Student: The starting design is a 92-residue minibinder against PhoU, a phosphate-specific transport system accessory protein from an Actinomycetes bacterium.

Target: MRSAFQDELDNVSQSLVDLTNMVSESIVKASKALLSADLNLAEEVIATDVRIDDYQHELDARIIDIIARQQPVASDLRALITALRMSADLERMGDLAHHIAKVARLRHPNTAVPADLVLAFTEMGHVAEKLATKVATVITTRDTDMALQVEKDDDEMDELHKKVIIGITNGGGGITIESAIDLTLLGRYYERFADHAVAVARRVYFLVKGEFPA

Starting binder: GPRLRRVEVEVEIQVDGEVIATRRSTVELPEDDDDVIDYAEAYRDRHAGDPAAQLELLLYLLAAEFSRVAPEFVVPMQVDGLRVILPGRVIN

Folding the sequences together gives this model.
Amino acid sequence: MRSAFQDELDNVSQSLVDLTNMVSESIVKASKALLSADLNLAEEVIATDVRIDDYQHELDARIIDIIARQQPVASDLRALITALRMSADLERMGDLAHHIAKVARLRHPNTAVPADLVLAFTEMGHVAEKLATKVATVITTRDTDMALQVEKDDDEMDELHKKVIIGITNGGGGITIESAIDLTLLGRYYERFADHAVAVARRVYFLVKGEFPA
Amino acid sequence: GPRLRRVEVEVEIQVDGEVIATRRSTVELPEDDDDVIDYAEAYRDRHAGDPAAQLELLLYLLAAEFSRVAPEFVVPMQVDGLRVILPGRVIN
């Protein structure tokens, strides 16, 4: 009985890692599709969002069923409630990758990213991938030092986001309203993706330490 | 309903470098940063092909971004012959 319950808890943890890996793949592909104006890759990411959404809903249902059947207390209940919140953060991250891919599809065969912002968006994609990869490791290992590193790495995304927003203003006066909307939203999609990654890492830190980082 | 942040925006409309109009207005932003995305996506879809609506959407997004990430940066931005100045100040 307790061994079977521990197996269920381990399965929830593994499912969170699986979801994180799906999201990580989506942000990488979305970023590539954006920068290369790759319609087929953008369509692949958009199709994958349905699977991420379904996976998250099935995970939530499983967690609720475990709570109802096992009546967990103390740290076990806290872990399952925390898993529900991390599941929501991860699904939102997948949705943000989906939005990036939709911009790529919308502007195909043109790129949405002008030449002077290509490096900034390339770096945002790399930071987003790094964050998602570290989040998967944080969930698996409960390494609180790595959870703190996720927050530090988010500083890179914050600086890139600021650079993009300011860079839109410095585009030489030739930017269209349409392009300005695209770039502003894209910057926000990456920043929100990173913020949700930080939220997941902070939830794991709290689960281990009983308090949020200073 | 939900609590909204209010951000003051000033827009100078310029043609060939000459100011032809100045408009000051207040943009109401949700407190939840993800709700900005949901609003913007729905608004863009509902008003596709309407240039005036797209300008309003841009002002909304710029108010949201600059008030949060670059409040100290006064932005003269050139967009389709318009000059946008966003002080990014939150008012209650």
């Amino acid at each position: 009985m307790r061994s079977a319950f521990q197996d269920e808890l381990d399965n929830v943890s593994q499912s969170l890692v699986d979801l994180t890996n799906m999201v990580s793949e989506s942000i990488v592909k979305a970023s590539k599709a954006l920068l290369s104006a790759d319609l087929n890759l953008a369509e692949e990411v958009i199709a994958t969002d349905v699977r991420i959404d379904d996976y998250q809903h099935e995970l939530d249902a499983r967690i609720i069923d475990i709570i109802a059947r096992q009546q967990p207390v103390a740290s076990d209940l806290r872990a399952l409630i925390t898993a529900l919140r991390m599941s929501a953060d991860l699904e939102r991250m997948g949705d943000l990758a989906h939005h990036i891919a939709k911009v790529a599809r919308l502007r195909h065969p043109n790129t949405a990213v002008p030449a002077d912002l290509v490096l900034a968006f390339t770096e945002m994609g790399h930071v987003a991938e790094k964050l998602a990869t570290k989040v998967a490791t944080v969930i698996t290992t409960r390494d609180t030092d790595m959870a703190l590193q996720v927050e530090k790495d988010d500083d890179e995304m914050d600086e890139l986001h600021k650079k993009v927003i300011i860079g839109i203003t410095n585009g030489g006066g030739g930017i269209t309203i349409e392009s300005a909307i695209d770039l502003t939203l894209l910057g926000r999609y990456y920043e929100r993706f990173a913020d949700h990654a930080v939220a997941v890492a902070r939830r794991v830190y709290f689960l281990v330490k009983g308090e949020f980082p200073a | 309903g939900p609590r909204l942040r209010r951000v003051e925006v000033e827009v100078e409309i310029q043609v060939d470098g000459e100011v032809i109009a100045t408009r000051r207005s207040t943009v109401e932003l949700p407190e939840d940063d993800d709700d900005v995305i949901d609003y913007a996506e729905a608004y863009r879809d509902r008003h596709a092909g309407d240039p005036a609506a797209q300008l309003e959407l841009l002002l909304y997004l710029l108010a949201a971004e600059f008030s949060r990430v670059a409040p100290e940066f006064v932005v003269p931005m050139q967009v389709d012959g318009l000059r946008v100045i966003l002080p990014g100040r939150v008012i209650n």

How does it sit on the target?

Tutor: The structures and effects we discuss are a structural model's predictions, plausible but not verified by measurement. On the binder's first helix, D34 forms salt bridges with target R92 and R192, and D38 with R92, while V36 and I37 rest against target R188. On its second helix, L55, L57, L58 and L61 cover a hydrophobic patch around target I177 and I181, and E65 pairs with target R188. Further along, binder M77 lies against target I168 and T169, and binder D80 makes a backbone hydrogen bond with target I175.

Student: Call the best design so far the parent. What does the binder substitution A64E do?

Tutor: This mutant is predicted to bind more weakly. A64, on the second helix, only grazes target R188. The glutamate forms a salt bridge with that arginine, but binder V36 loses its packing against it. The new pair may disturb an arginine that is already well accommodated, so alanine stays.

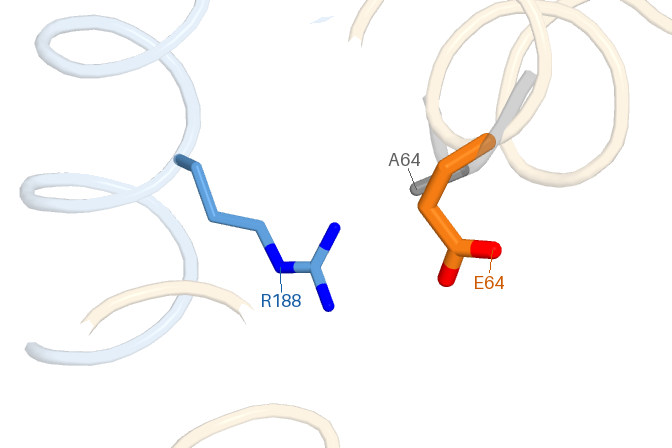
A64E beside target R188, with the old side chain in gray, the new one in orange and the target in blue. Each close-up shows one of several predicted models, with close polar atoms joined by dashes; a bond that most other predictions lack is treated as absent in the text.

Student: What about L57V, on the same helix?

Tutor: Predicted affinity decreases. Valine still touches target I181, as leucine does, but binder D33, V36 and E65 all lose interactions with target R188. Binder E41 gains contacts, apparently without making up for it. The shorter, beta-branched residue suits helices less well and may shift how the binder sits.

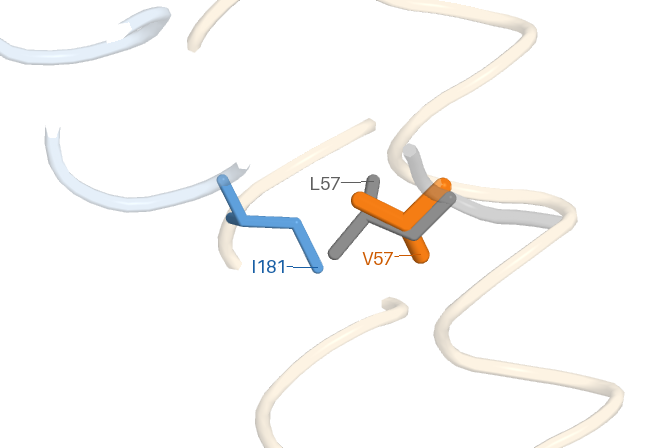
L57V shown with target I181.

Student: How does Q54E fare?

Tutor: Predicted binding is essentially unchanged, and the parent stays. Whether glutamine or glutamate, this second-helix residue only skims target I177 and I181. It seems peripheral enough to tolerate a charge.

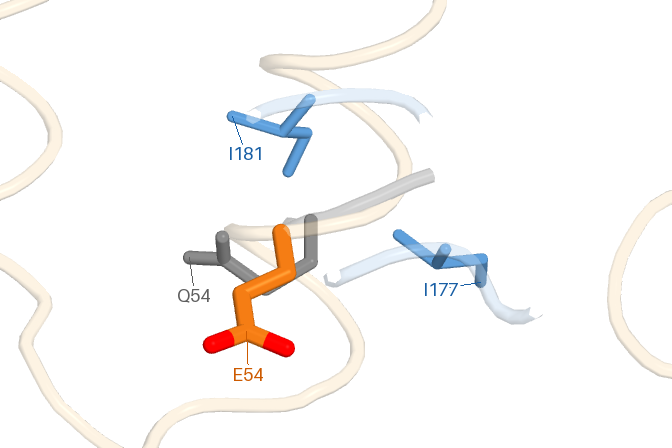
Q54E with target I177 and I181.

Student: And P76D, in the binder's third strand?

Tutor: It is predicted to bind more tightly, and becomes the parent. Both proline and aspartate hardly reach target T169, so the contacts don't explain the gain. Proline restricts the backbone and lacks an amide hydrogen, so replacing it might suit the strand, but that is conjecture.

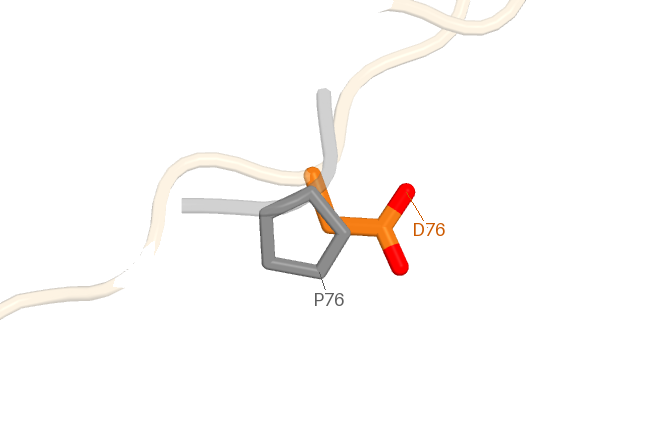
P76D, with no target residue near enough to be drawn.

Student: On that parent, what happens with A64K?

Tutor: Predicted binding is reduced. Where alanine makes little contact, lysine puts a positive charge near target R188, and binder R44 also loses a salt bridge with target D182. Repulsion may contribute, but since glutamate also does worse here, the simpler inference is that this spot prefers a small, neutral residue.

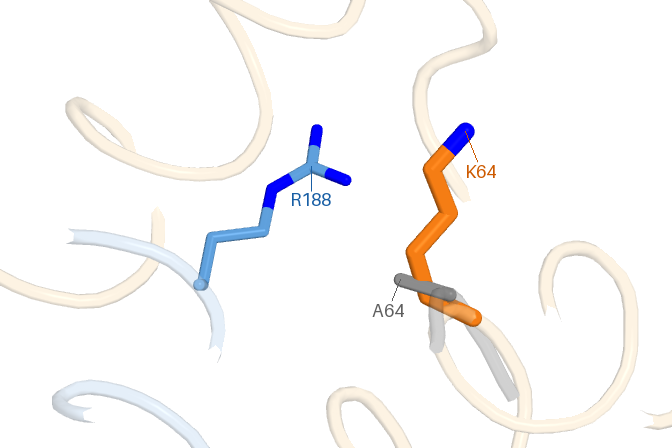
A64K next to target R188.

Student: What does P51Q do?

Tutor: Predicted affinity stays about level. Glutamine at this early position in the second helix settles against target I177, which proline only brushes. Binder leucines already cover that isoleucine, so more contact may add little. The substitution isn't carried forward.

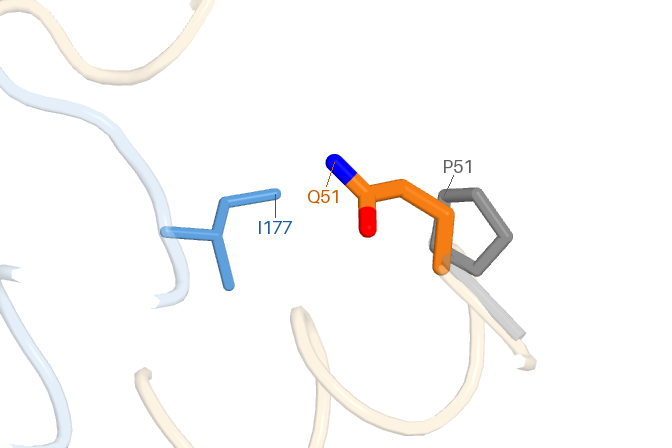
P51Q alongside target I177.

Student: How about F66V?

Tutor: Again, predicted binding is about the same, and the parent keeps F66. The ring reaches from the second helix to target I165, I166 and T169, whereas valine scarcely meets I165. Binder D33 also loses a salt bridge with target R192, and binder V69 its contact with target K162. The contacts don't show why this costs so little, but the ring appears dispensable.

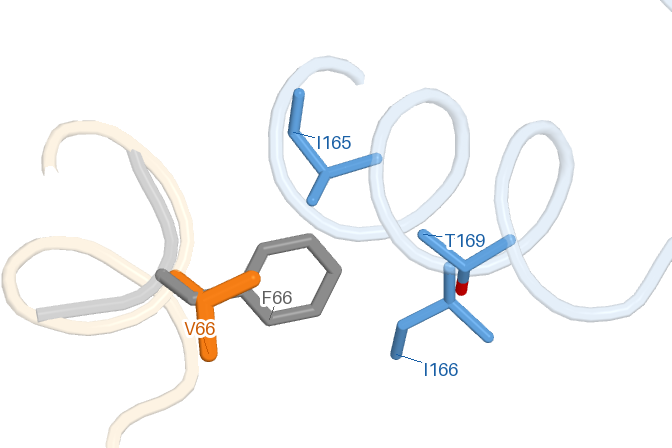
F66V with target I165, I166 and T169.

Student: What is the effect of E41L, on the first helix?

Tutor: Predicted affinity increases. Glutamate lies against target H99 and hydrogen-bonds to target Y189; leucine keeps the H99 contact and gives up the bond. A carboxylate is costly to remove from water, and that hydrogen bond may not repay the cost. The parent now carries E41L/P76D.

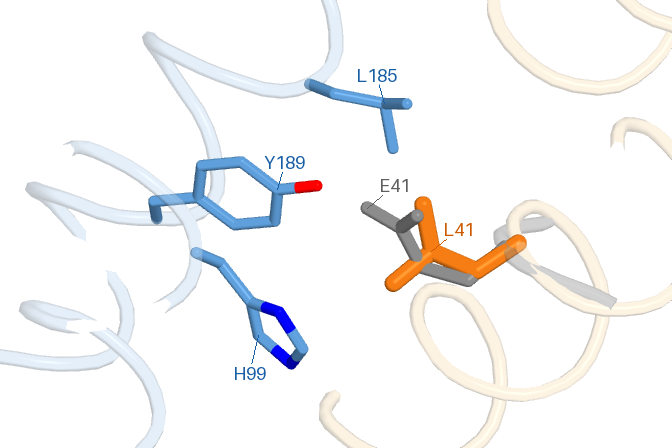
E41L among target H99, L185 and Y189.

Student: And M77S, in the third strand?

Tutor: This mutant is predicted to bind far more weakly. In the parent, methionine rests on target T169, while serine makes no lasting target contact. Binder F66 and F73 also come away from target I166, and binder D34 from target H196. Such scattered losses suggest that the long nonpolar side chain helps seat the whole binder.

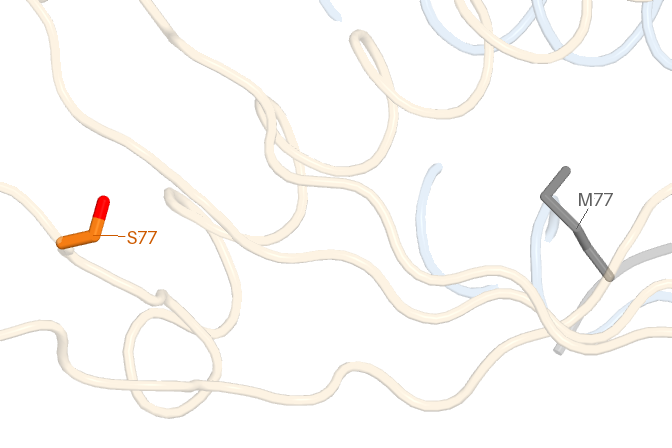
M77S, with the old binder laid onto the new pose and no target residue near enough to be drawn.

Student: What comes of V36A?

Tutor: Predicted binding is reduced. Valine on the first helix presses against target R188, which alanine can hardly reach, and binder D34 stops packing against target H196. Arginine has a nonpolar stem as well as a charged tip, and valine's extra carbons probably give it a useful surface to lie on.

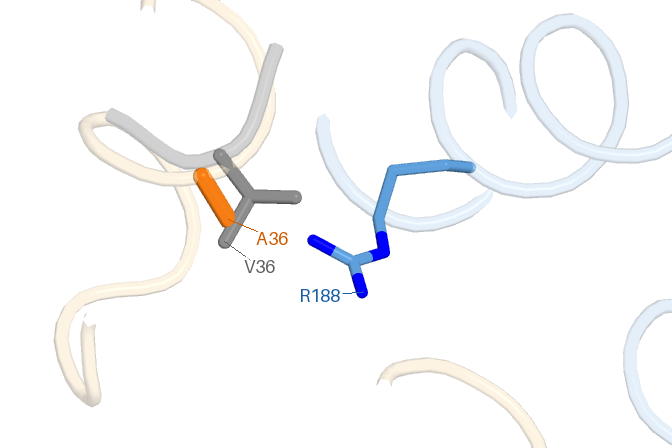
V36A beside target R188.

Student: What about its neighbour, with I37D?

Tutor: Predicted affinity decreases sharply. Isoleucine fits against target R188 and Y189. Aspartate touches target L96, Y189 and R192 and forms salt bridges with R188 and R192, but binder D34 loses its hold on target H196, and binder F66 leaves target I166. The likely lesson is that this site needs nonpolar bulk despite the surrounding arginines, and that salt bridges needn't pay for burying a charge.

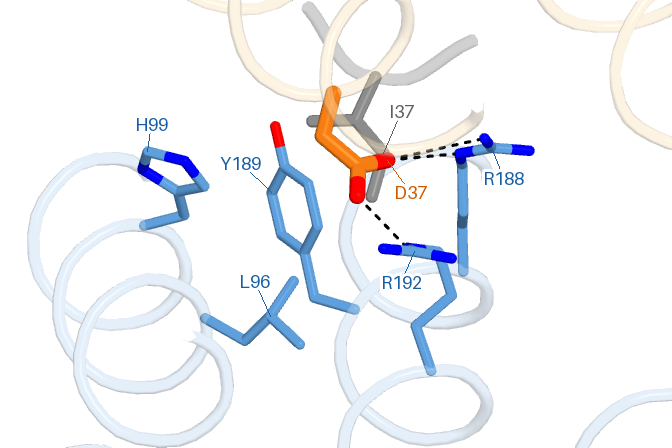
I37D amid target L96, H99, R188, Y189 and R192.

Student: How does F66Y compare with the parent?

Tutor: It is predicted to bind more weakly. Phenylalanine's contacts with target I165, I166 and T169 disappear, and tyrosine finds no stable replacement. Since valine gives up most of that packing without a penalty, lost contact alone is a poor explanation. Perhaps the added hydroxyl makes the ring too long or too polar for the space.

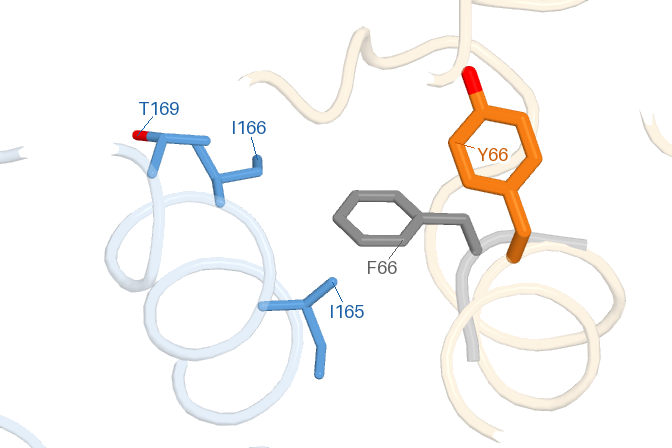
F66Y shown with target I165, I166 and T169.

Student: What happens with L58E?

Tutor: Predicted binding is greatly reduced. Like leucine, glutamate reaches from the second helix to target I177, A180 and I181, and it adds a hydrogen bond to target T184. However, binder L61 loses target I181, and binder Q78 and D80 lose their backbone hydrogen bonds with target I175. A charge in this hydrophobic patch probably unsettles the neighbouring backbone pairing too.

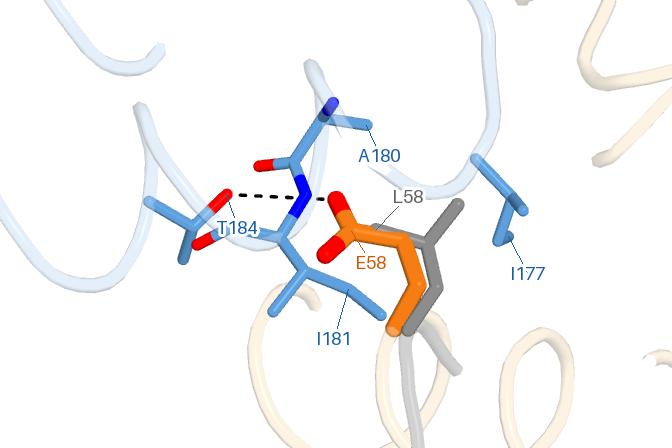
L58E with target I177, A180, I181 and T184.

Student: And R68Y, further along that helix?

Tutor: Predicted affinity decreases. Arginine forms a salt bridge with target E191 but sits near the like charges of target R188 and R192. Tyrosine removes that conflict, touches target H161 and hydrogen-bonds to E191. Yet binder D33 loses its salt bridge with R192, binder E65 its packing against R188, and binder F66 its contact with target I165. The rigid ring may displace its neighbours.

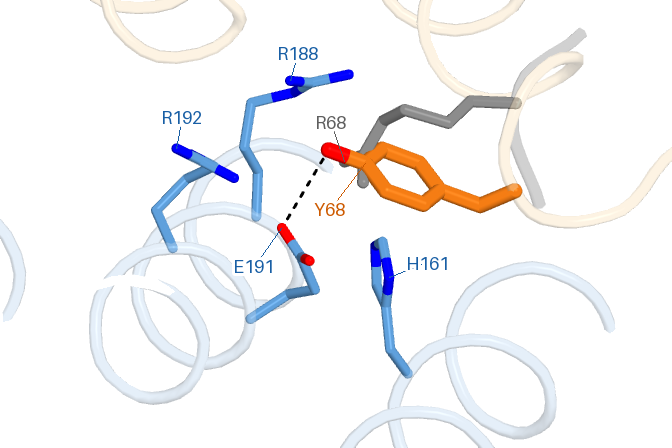
R68Y among target H161, R188, E191 and R192.

Student: What does R68M do at the same position?

Tutor: Predicted binding is improved, making E41L/R68M/P76D the parent. Methionine gives up the salt bridge with target E191, escapes the nearby positive charges' repulsion and lies against target H161. Binder V75 gains contact with target T169, while binder F73 leaves target I166. Tyrosine is neutral too, so the benefit seems to require both losing the charge and having a slim, flexible side chain.

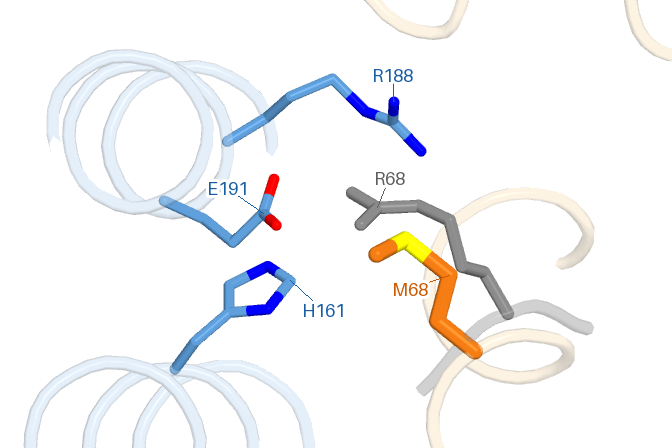
R68M with target H161, R188 and E191.

Student: How does E65Q fare on that parent?

Tutor: The mutant is predicted to bind much more weakly. Glutamine keeps the hydrogen bond to target H161 and the contact with target I165, but loses the salt bridge with target R188 and the packing against R188 and T184. Binder R44 and L61 also part from target I181. Because the side chains are almost the same size, the negative charge is probably what matters.

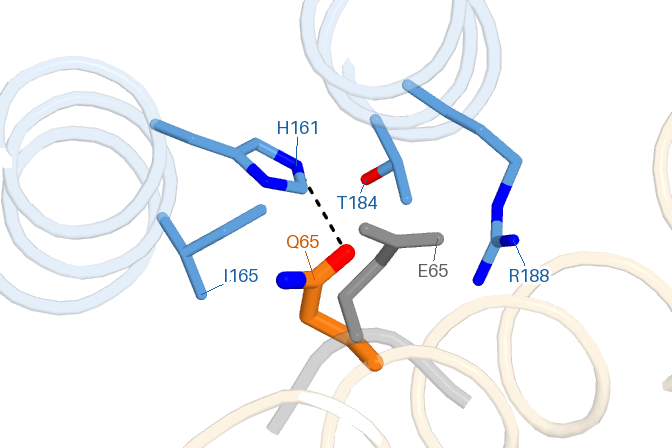
E65Q with target H161, I165, T184 and R188.

Student: What about L41T?

Tutor: Predicted affinity is roughly unchanged, so leucine stays. Threonine trades the contact with target H99 for a hydrogen bond to target Y189. Binder R44 and Q54 gain contacts, while binder D33 and V36 lose some with the target's arginines. As threonine matches leucine, and leucine outdoes glutamate, being uncharged may matter more here than being large and hydrophobic.

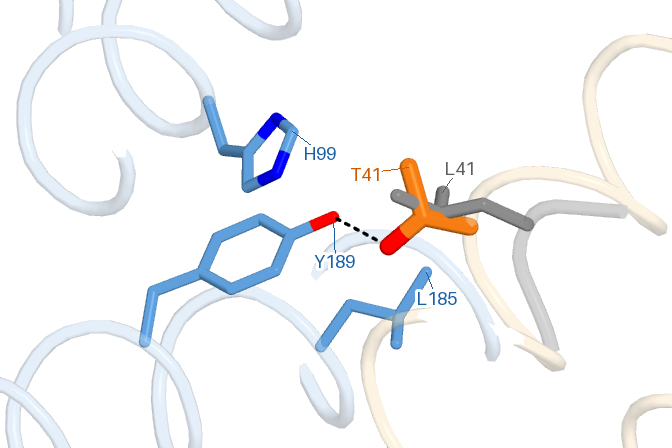
L41T beside target H99, L185 and Y189.

Student: Which design comes out best overall?

Tutor: The one carrying E41L/R68M/P76D, which is predicted to bind far more tightly than the start and has a confidently modelled interface.

Its sequence is: GPRLRRVEVEVEIQVDGEVIATRRSTVELPEDDDDVIDYALAYRDRHAGDPAAQLELLLYLLAAEFSMVAPEFVVDMQVDGLRVILPGRVIN

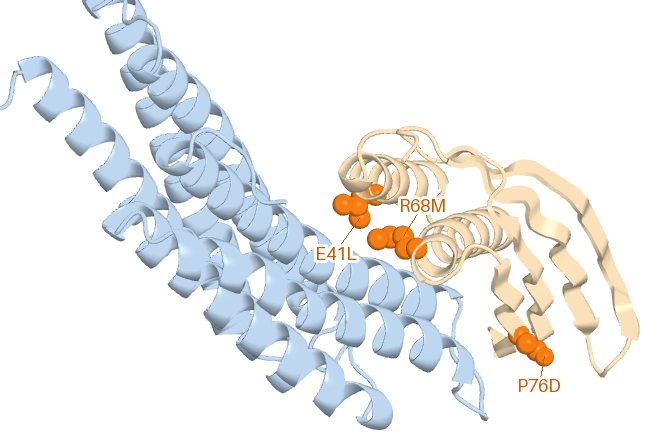
The whole final complex, with the target in pale blue, the binder in pale orange and the side chains of E41L/R68M/P76D as orange spheres.

Student: So what does this target want from a binder?

Tutor: The predictions favor nonpolar cover for the target patch around I177 and I181, supplied by binder L57, L58 and their neighbouring leucines, with backbone pairing to target I175 alongside. They also favor binder M77 against target T169, and binder V36 and I37 against target R188. That arginine calls for a precisely placed negative charge as well, from binder E65. Binder D34 and D38 pair with target R92, though no substitution tests them.

Around this core, the predictions prefer an uncharged residue at binder position 41, flexible methionine at 68, small alanine at 64 and aspartate over proline at 76. They argue against acids at 37 or 58, either charge at 64, tyrosine at 66 or 68, shorter side chains at 36, 57 or 77, and removing the charge at 65. A new salt bridge or hydrogen bond is no assurance of tighter predicted binding when the surrounding fit suffers.